# Side-chain changes in a minibinder against a Schaalia pentapeptide repeat protein

The starting design is a 93-residue minibinder modelled against a pentapeptide repeat-containing protein from Schaalia. Its first and third helices lie across the target's strands and adjoining loops, while its second helix reaches a helical region.

Target sequence: MIELKEAGVNRSGKMTYHGVLHRLRVEGIDFSGLALDNFHVADVVLRNCDFSRAKVEVFSPGRPHFPCEFIDCSFDRVNFRQVFGLPNRFVGCSFKGARLSRWKLEETDLVDCDFDGATLRQVIVWGSMEERETPTRPARSWVNEIRGNDFSGARFIDSDFRCGVDLTLQKLPVGPDYIYAEDVPAALARGEEVLEGLDPADRKRAAFLLRMIQDELDNGQKQLFFARFRDHSDSMWFPMREAMNQE

Starting design: GISREPKKLKELLKRLLTIAKEKISDYEQYPKLLFEDEDGIEKYKNYKKYFQILLHIFQDFNLGIEITEEEFKQIEEAAKYLIEQGLLKESQV

Backbone model:
Amino acid sequence: MIELKEAGVNRSGKMTYHGVLHRLRVEGIDFSGLALDNFHVADVVLRNCDFSRAKVEVFSPGRPHFPCEFIDCSFDRVNFRQVFGLPNRFVGCSFKGARLSRWKLEETDLVDCDFDGATLRQVIVWGSMEERETPTRPARSWVNEIRGNDFSGARFIDSDFRCGVDLTLQKLPVGPDYIYAEDVPAALARGEEVLEGLDPADRKRAAFLLRMIQDELDNGQKQLFFARFRDHSDSMWFPMREAMNQE
Amino acid sequence: GISREPKKLKELLKRLLTIAKEKISDYEQYPKLLFEDEDGIEKYKNYKKYFQILLHIFQDFNLGIEITEEEFKQIEEAAKYLIEQGLLKESQV
């Protein structure tokens, strides 16, 4: 049984709830349309649950040794403001029309998920990470399973894929605000050839764009997907995109 | 001092976590900040360290697990660090 406790009233006057799910297996639960101030989930398997249109201020799925798995769940039109917690696994989930903000997908699998119409803002989809030991924590590493996801209808805002996500296993959006290339060294070389033709301010911005892409390649991201920044001028962006993009 | 009242402690933890995560996000979204900010690499490492510590405490607290004295000291240390960085005022603790 799942109990939600009243947490208060938000700025819109809507009742908010707090919920904690721990050590549960649940199926077919309707969370749709709820305002969730805090929703904490650890060591839970959720199957066929509906979170559509939920507004979640803090969503805390997973913790070390107590992962969460979401199977065939709907997060359609969900609004995630903060996501705290890892590790997690999402399989066959729908995020159609979702608004996803500041989601760092560390230790998080995404398999066969649908992001049609979603807006991803300040989201990083990680492939892998190595974390060095500290005086209080041993060294560790993780590798996410990221495959079969349909992002083709999604909008990426300050969002990207890093550290070994195989982009050939995803469907990505295509358009004038995106660069895609499978041969990143070749794309970088073509971008370099454009620099001399740009005025000095544009040349400086384009050189920094190339440096960011090179840095991600050095960190193991072997295909390029880049969403235009809001402050990238047309005079810099479009010549660079035309040179670097592989249709 | 940090209040030990559960509601106030929970709100403090959420605030500290939010601040740390926002700074981590800034460095990860805009890697140039690691080199442009004074001591940016060390700051990024510290924000990640405190975020991980605070997240563990926050999740245990939400599960009803009692916060230890060592954990209270860790919260105080994280808050002090964020105050030193100008990201938190003493009045907000």

Binder Leu17, Lys21, Phe51 and Leu55 gather around target Phe84. Helix 1 also meets target Asp37, Arg102 and Gln122, and the end of helix 3 lies by target His40 and Arg63. All structures and shifts in binding described here are computed, and none is verified by experiment. Each trial alters the template, meaning the best design so far, and is compared with it.

## Trial 1

Glu28→Tyr and His56→Tyr are made together. In helix 1, Glu28 hydrogen-bonds through its backbone to target Arg162 and sits near the like charge of target Glu106. His56, in helix 3, only grazes target Arg63. Predicted binding is greatly reduced, and both changes are dropped. The variant has no reliable bound arrangement, so its contacts cannot show which tyrosine is responsible.

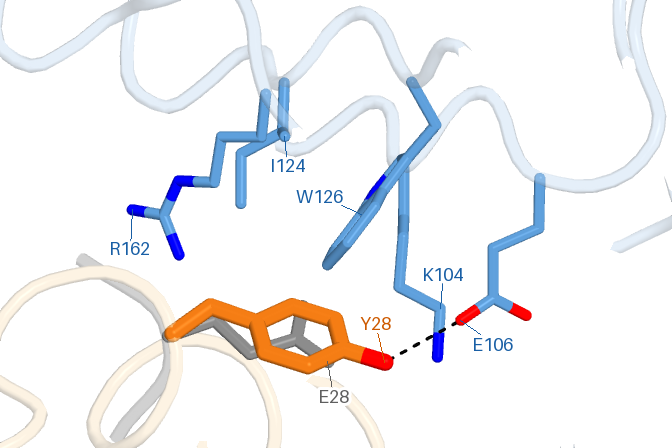
Glu28→Tyr near target Lys104, Glu106 and Arg162, with the old side chain gray, the new one orange and target residues blue. Dashes in these pictures mark polar contacts in a single prediction; the discussion ignores those that don't recur across predictions.

## Trial 2

Thr18→Leu alters a helix 1 residue that brushes target Gln82 and Phe84, and Asn62→Leu a helix 3 residue hydrogen-bonded to target His40. The variant ranks about level with the template, which stays. Leu18 rests against target Gln82 and Phe84, and Leu62 against target His18 and His40. Nonpolar contact may roughly replace the lost hydrogen bond.

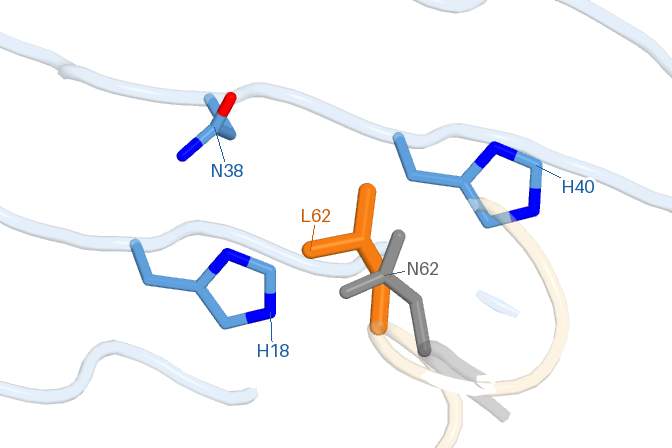
Asn62→Leu beside target His18, Asn38 and His40.

## Trial 3

Helix 3 receives Phe58→Arg and Leu63→Phe. Phe58 lies against target His40 and Val58, and Leu63 against target His22 and Arg63. The variant is predicted to bind far more weakly and is set aside. Its placement is uncertain. A positive charge may suit the partly nonpolar site of Phe58 poorly, although the added bulk at 63 could also contribute.

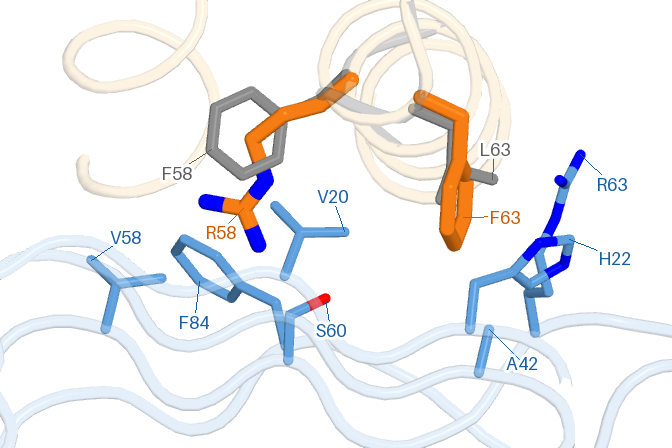
Phe58→Arg and Leu63→Phe laid onto the template's pose, near target His22, Val58, Arg63 and Phe84.

## Trial 4

Glu28→His removes the acid near target Glu106, while Tyr30→Lys replaces a loop residue hydrogen-bonded to target Asp158. Predicted affinity decreases sharply, and the template stands. No dependable complex emerges. Lysine could in principle pair with aspartate, so the result may reflect a need for the tyrosine ring, for Glu28, or for both.

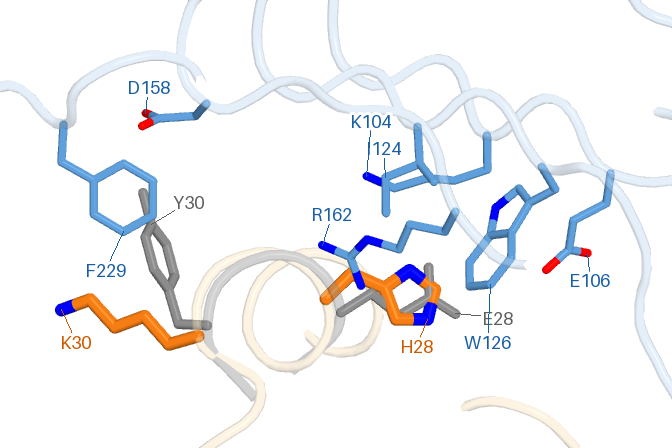
Glu28→His and Tyr30→Lys overlaid on the template's pose, with target Glu106, Asp158, Arg162 and Phe229.

## Trial 5

Glu22→Leu and Ser25→Asn both fall in helix 1. Glu22 forms a salt bridge with target Arg102, whereas Ser25 has no consistent partner. The predicted effect is negative, and neither change is kept. The binder cannot be positioned reliably, but leucine cannot form that salt bridge, which is one plausible cost.

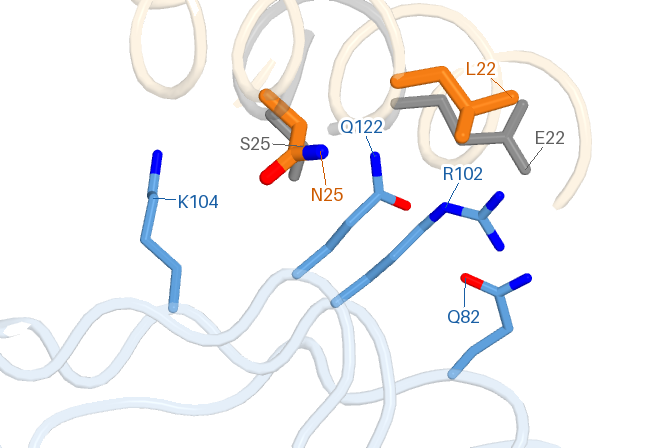
Glu22→Leu and Ser25→Asn near target Gln82, Arg102 and Gln122.

## Trial 6

Asn62→Leu is made alone, removing the amide that hydrogen-bonds to target His40. Predicted binding is essentially unchanged, so the template keeps asparagine. Leucine still leans on the histidine, suggesting that the hydrogen bond is dispensable.

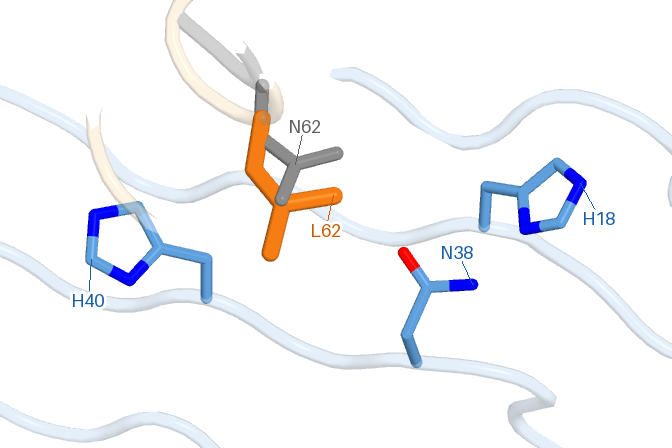
Asn62→Leu with target His18, Asn38 and His40.

## Trial 7

Glu28→His, near target Glu106 and Arg162, is paired with Gln29→Asp. Gln29 lies against target Gln122 and Ile124 at the end of helix 1. This variant ranks far lower and is discarded. With no trustworthy model of the complex, the cause stays open. Every variant so far lacking Glu28 has fared badly, but each carries a second change.

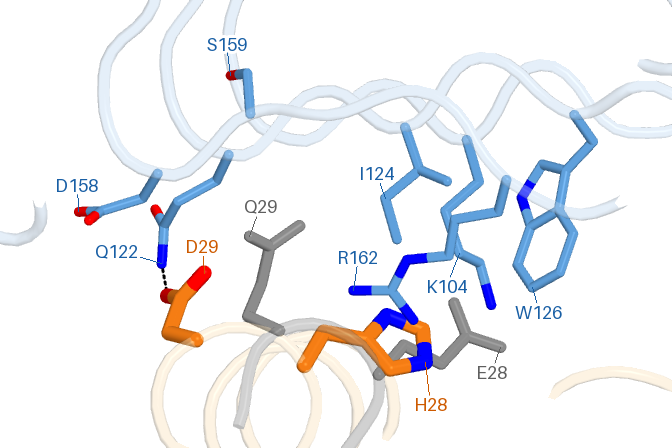
Glu28→His and Gln29→Asp among target Gln122, Ile124, Asp158 and Arg162.

## Trial 8

Phe58→Thr exchanges the ring resting on target His40 and Val58 for a small polar side chain. Predicted binding is strongly reduced, and Phe58 stays. The variant finds no well-defined position on the target. This single change shows that the site matters in the model, probably because threonine cannot cover the surface that the ring does.

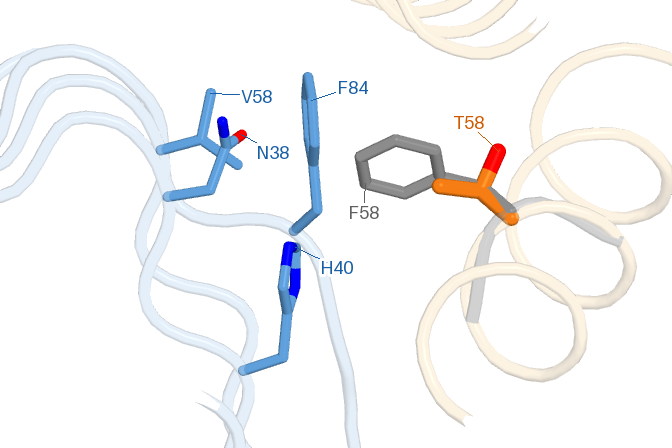
Phe58→Thr laid onto the template's pose, beside target His40, Val58 and Phe84.

## Trial 9

Lys32→Tyr changes a helix 2 residue that lies against target Phe208. Predicted affinity increases greatly, and the variant becomes the template. Tyr32 contacts target Arg205 and Phe208 and hydrogen-bonds to target Asp231. A ring probably offers the phenylalanine a broader, more rigid partner than lysine does. Helix 1 gains contacts too, including a salt bridge from binder Asp26 to target Arg102.

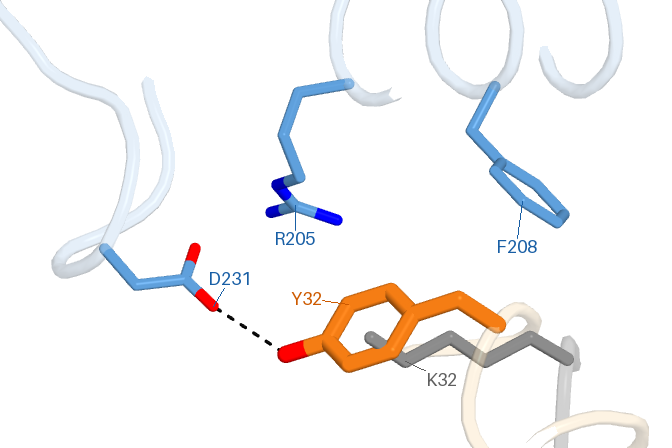
Lys32→Tyr with target Arg205, Phe208 and Asp231.

## Trial 10

Phe35→Pro and Phe58→Tyr are combined. In the current template, Phe35 of helix 2 touches target Phe208, and Phe58 touches target His40, Val58 and Phe84. The predicted effect is strongly negative, so both phenylalanines remain. Pro35 makes no lasting contact. Tyr58 keeps target Val58 and hydrogen-bonds to target Asn38, but leaves its other partners. Proline may distort the helix and the hydroxyl may displace the ring; the trial does not separate these effects.

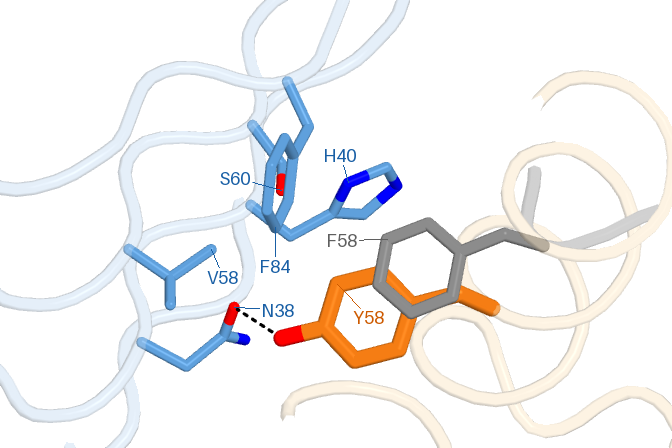
Phe58→Tyr near target Asn38, His40, Val58 and Phe84.

## Trial 11

Leu17→Val shortens a helix 1 side chain that meets target Phe84. The variant is predicted to bind more weakly and is not retained. Valine still reaches the ring, while contacts shift elsewhere and binder Gln52 loses its hold on target Glu131. A shorter, β-branched residue may fit less snugly or support the helix less well.

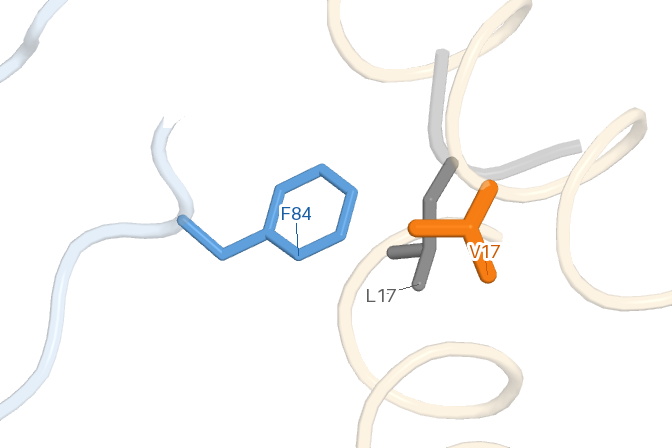
Leu17→Val beside target Phe84.

## Trial 12

Gln52→Glu and Leu63→Glu add acids to helix 3. Gln52 hydrogen-bonds to target Glu131 and the backbone of target Arg132, while Leu63 rests on target Arg63. Predicted binding is improved, and both changes enter the template. Glu52 forms a salt bridge with target Arg137. Glu63 forms one with target Arg63 and hydrogen-bonds to target His40. Matching these arginines with opposite charges is the likely benefit, though neither change can be credited alone.

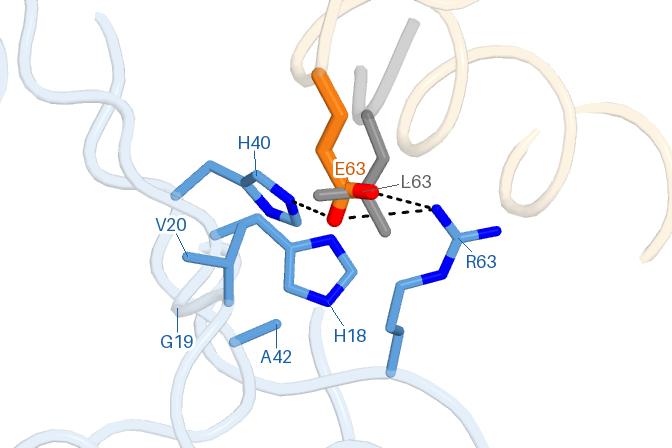
Leu63→Glu near target Val20, His40 and Arg63.

## Trial 13

Glu28→Tyr is paired with Tyr32→Gly. Glu28 now forms a salt bridge with target Lys104, and Tyr32 engages target Arg205, Phe208 and Asp231. The variant ranks much lower, leaving the template in place. Tyr28 lies against target Lys104, Ile124 and Trp126 and hydrogen-bonds to target Glu106, but Gly32 has no stable contact. Losing the ring at 32 is a likely cost, given trial 9, and losing the salt bridge may add to it.

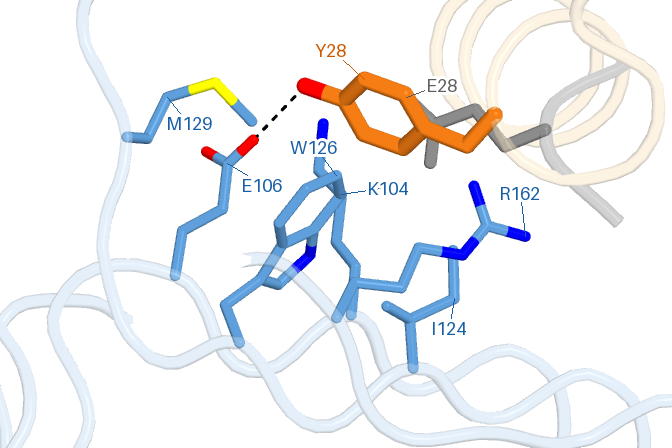
Glu28→Tyr among target Lys104, Glu106, Ile124 and Trp126.

## Trial 14

Asn62→Glu puts a charge where the asparagine hydrogen-bonds to target Asn38 and touches target His40. Predicted affinity is about the same, and the change is not adopted. Glu62 keeps the hydrogen bond and forms a salt bridge with the target's Lys14. That pairing may only offset the lost histidine contact and the cost of shedding water.

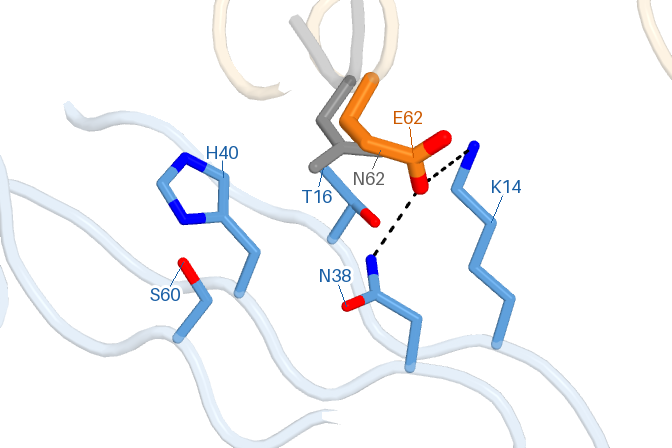
Asn62→Glu with target Lys14, Asn38 and His40.

## Trial 15

Phe51→Asn replaces a helix 3 ring that sits against target Phe84. Predicted affinity decreases steeply, and the template keeps Phe51. No convincing bound arrangement is found. A small amide probably leaves a gap in the nonpolar cluster around the target's ring.

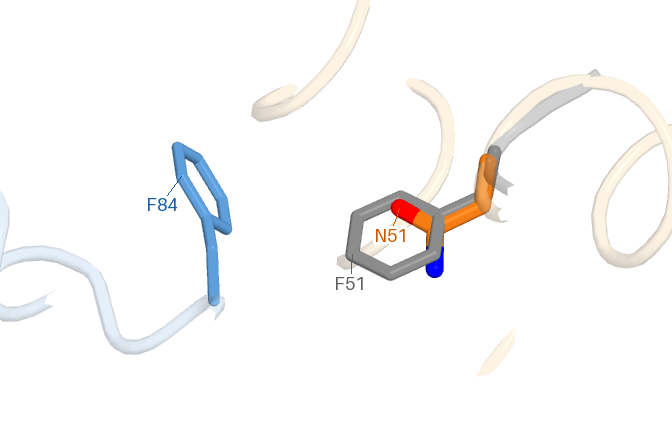
Phe51→Asn overlaid on the template's pose, next to target Phe84.

## Trial 16

Gln29→Thr is combined with Asn62→Leu. Gln29 contacts target Gln122 and hydrogen-bonds to target Asp160 and the backbone of target Asp158, while Asn62 meets target Asn38 and His40. The variant is predicted to bind more tightly and becomes the template. Thr29 rests on target Gln122 and Asp158, Leu62 rests on target His40, and binder His56 and Gln59 gain hydrogen bonds to target Arg63 and Ser60, respectively. Leu62 alone is neutral in trial 6, which points tentatively to Thr29, although the template differs. Both sites give up hydrogen bonds, so their own contacts do not explain the gain.

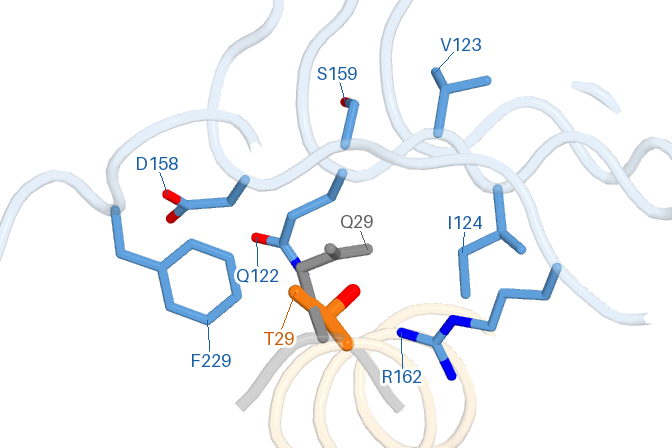
Gln29→Thr near target Gln122, Ile124 and Asp158.

## Trial 17

Lys14→Leu and Leu62→Ile are made together. The binder's Lys14, in helix 1, forms a salt bridge with target Asp37 and touches target Val58, while Leu62 lies on target His40. Predicted binding is roughly unchanged, and the template is retained. Leu14 and Ile62 preserve the packing contacts. The salt bridge may be expendable because binder Lys10 also pairs with target Asp37.

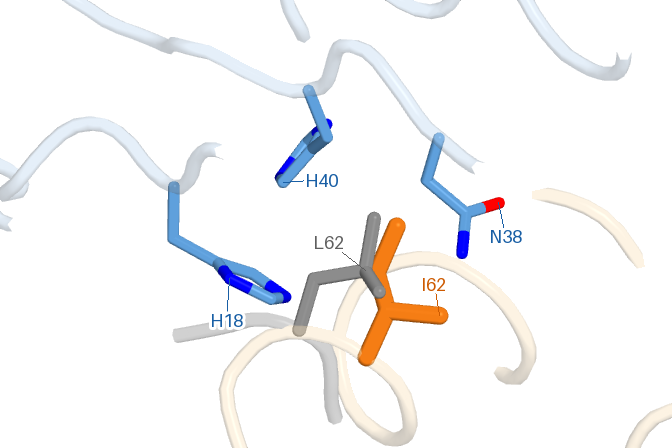
Leu62→Ile beside target His18, Asn38 and His40.

## The final design

The best design is the variant from trial 16, which ranks far higher than the start. It carries Gln29→Thr, Lys32→Tyr, Gln52→Glu, Asn62→Leu and Leu63→Glu, and its interface is predicted with confidence.

Final sequence: GISREPKKLKELLKRLLTIAKEKISDYETYPYLLFEDEDGIEKYKNYKKYFEILLHIFQDFLEGIEITEEEFKQIEEAAKYLIEQGLLKESQV

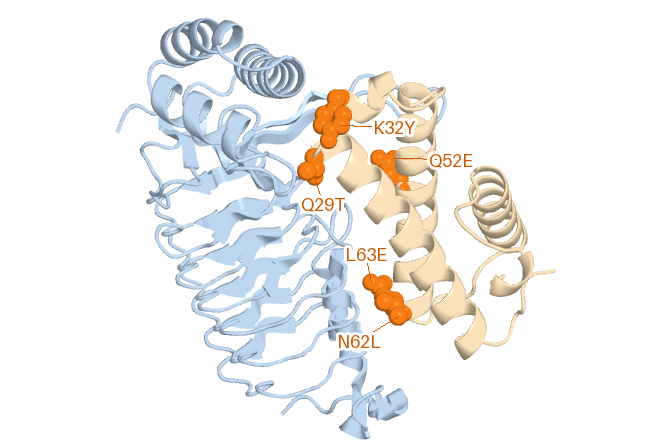
The whole final complex, with the target pale blue, the binder pale orange and side chains that differ from the start as orange spheres.

## What the predictions favor

The predictions favor large nonpolar or aromatic side chains over the target's hydrophobic patches. Binder Phe51 and Leu17 cover target Phe84, binder Phe58 covers target Val58, and binder Tyr32 meets target Phe208. Single changes support each of these choices, with large effects at the aromatic positions.

Around these anchors, the models favor acids facing the target's arginines. Binder Glu22 and Asp26 pair with target Arg102, binder Glu52 with target Arg137 and Arg140, and binder Asp60 and Glu63 with target Arg63. This preference rests on paired changes and modelled contacts, so individual contributions are less certain. Threonine appears to suit binder position 29, while position 62 accepts asparagine, leucine, isoleucine or glutamate with little predicted difference.

The predictions argue against small polar residues at binder positions 51 and 58, and against shortening Leu17. Less directly, they disfavor arginine or tyrosine at 58, glycine or proline in helix 2, and replacing binder Glu22, Glu28 or Tyr30. An extra contact does not by itself raise predicted affinity, and the designs that rank highest keep the aromatic anchors while matching the charges around them.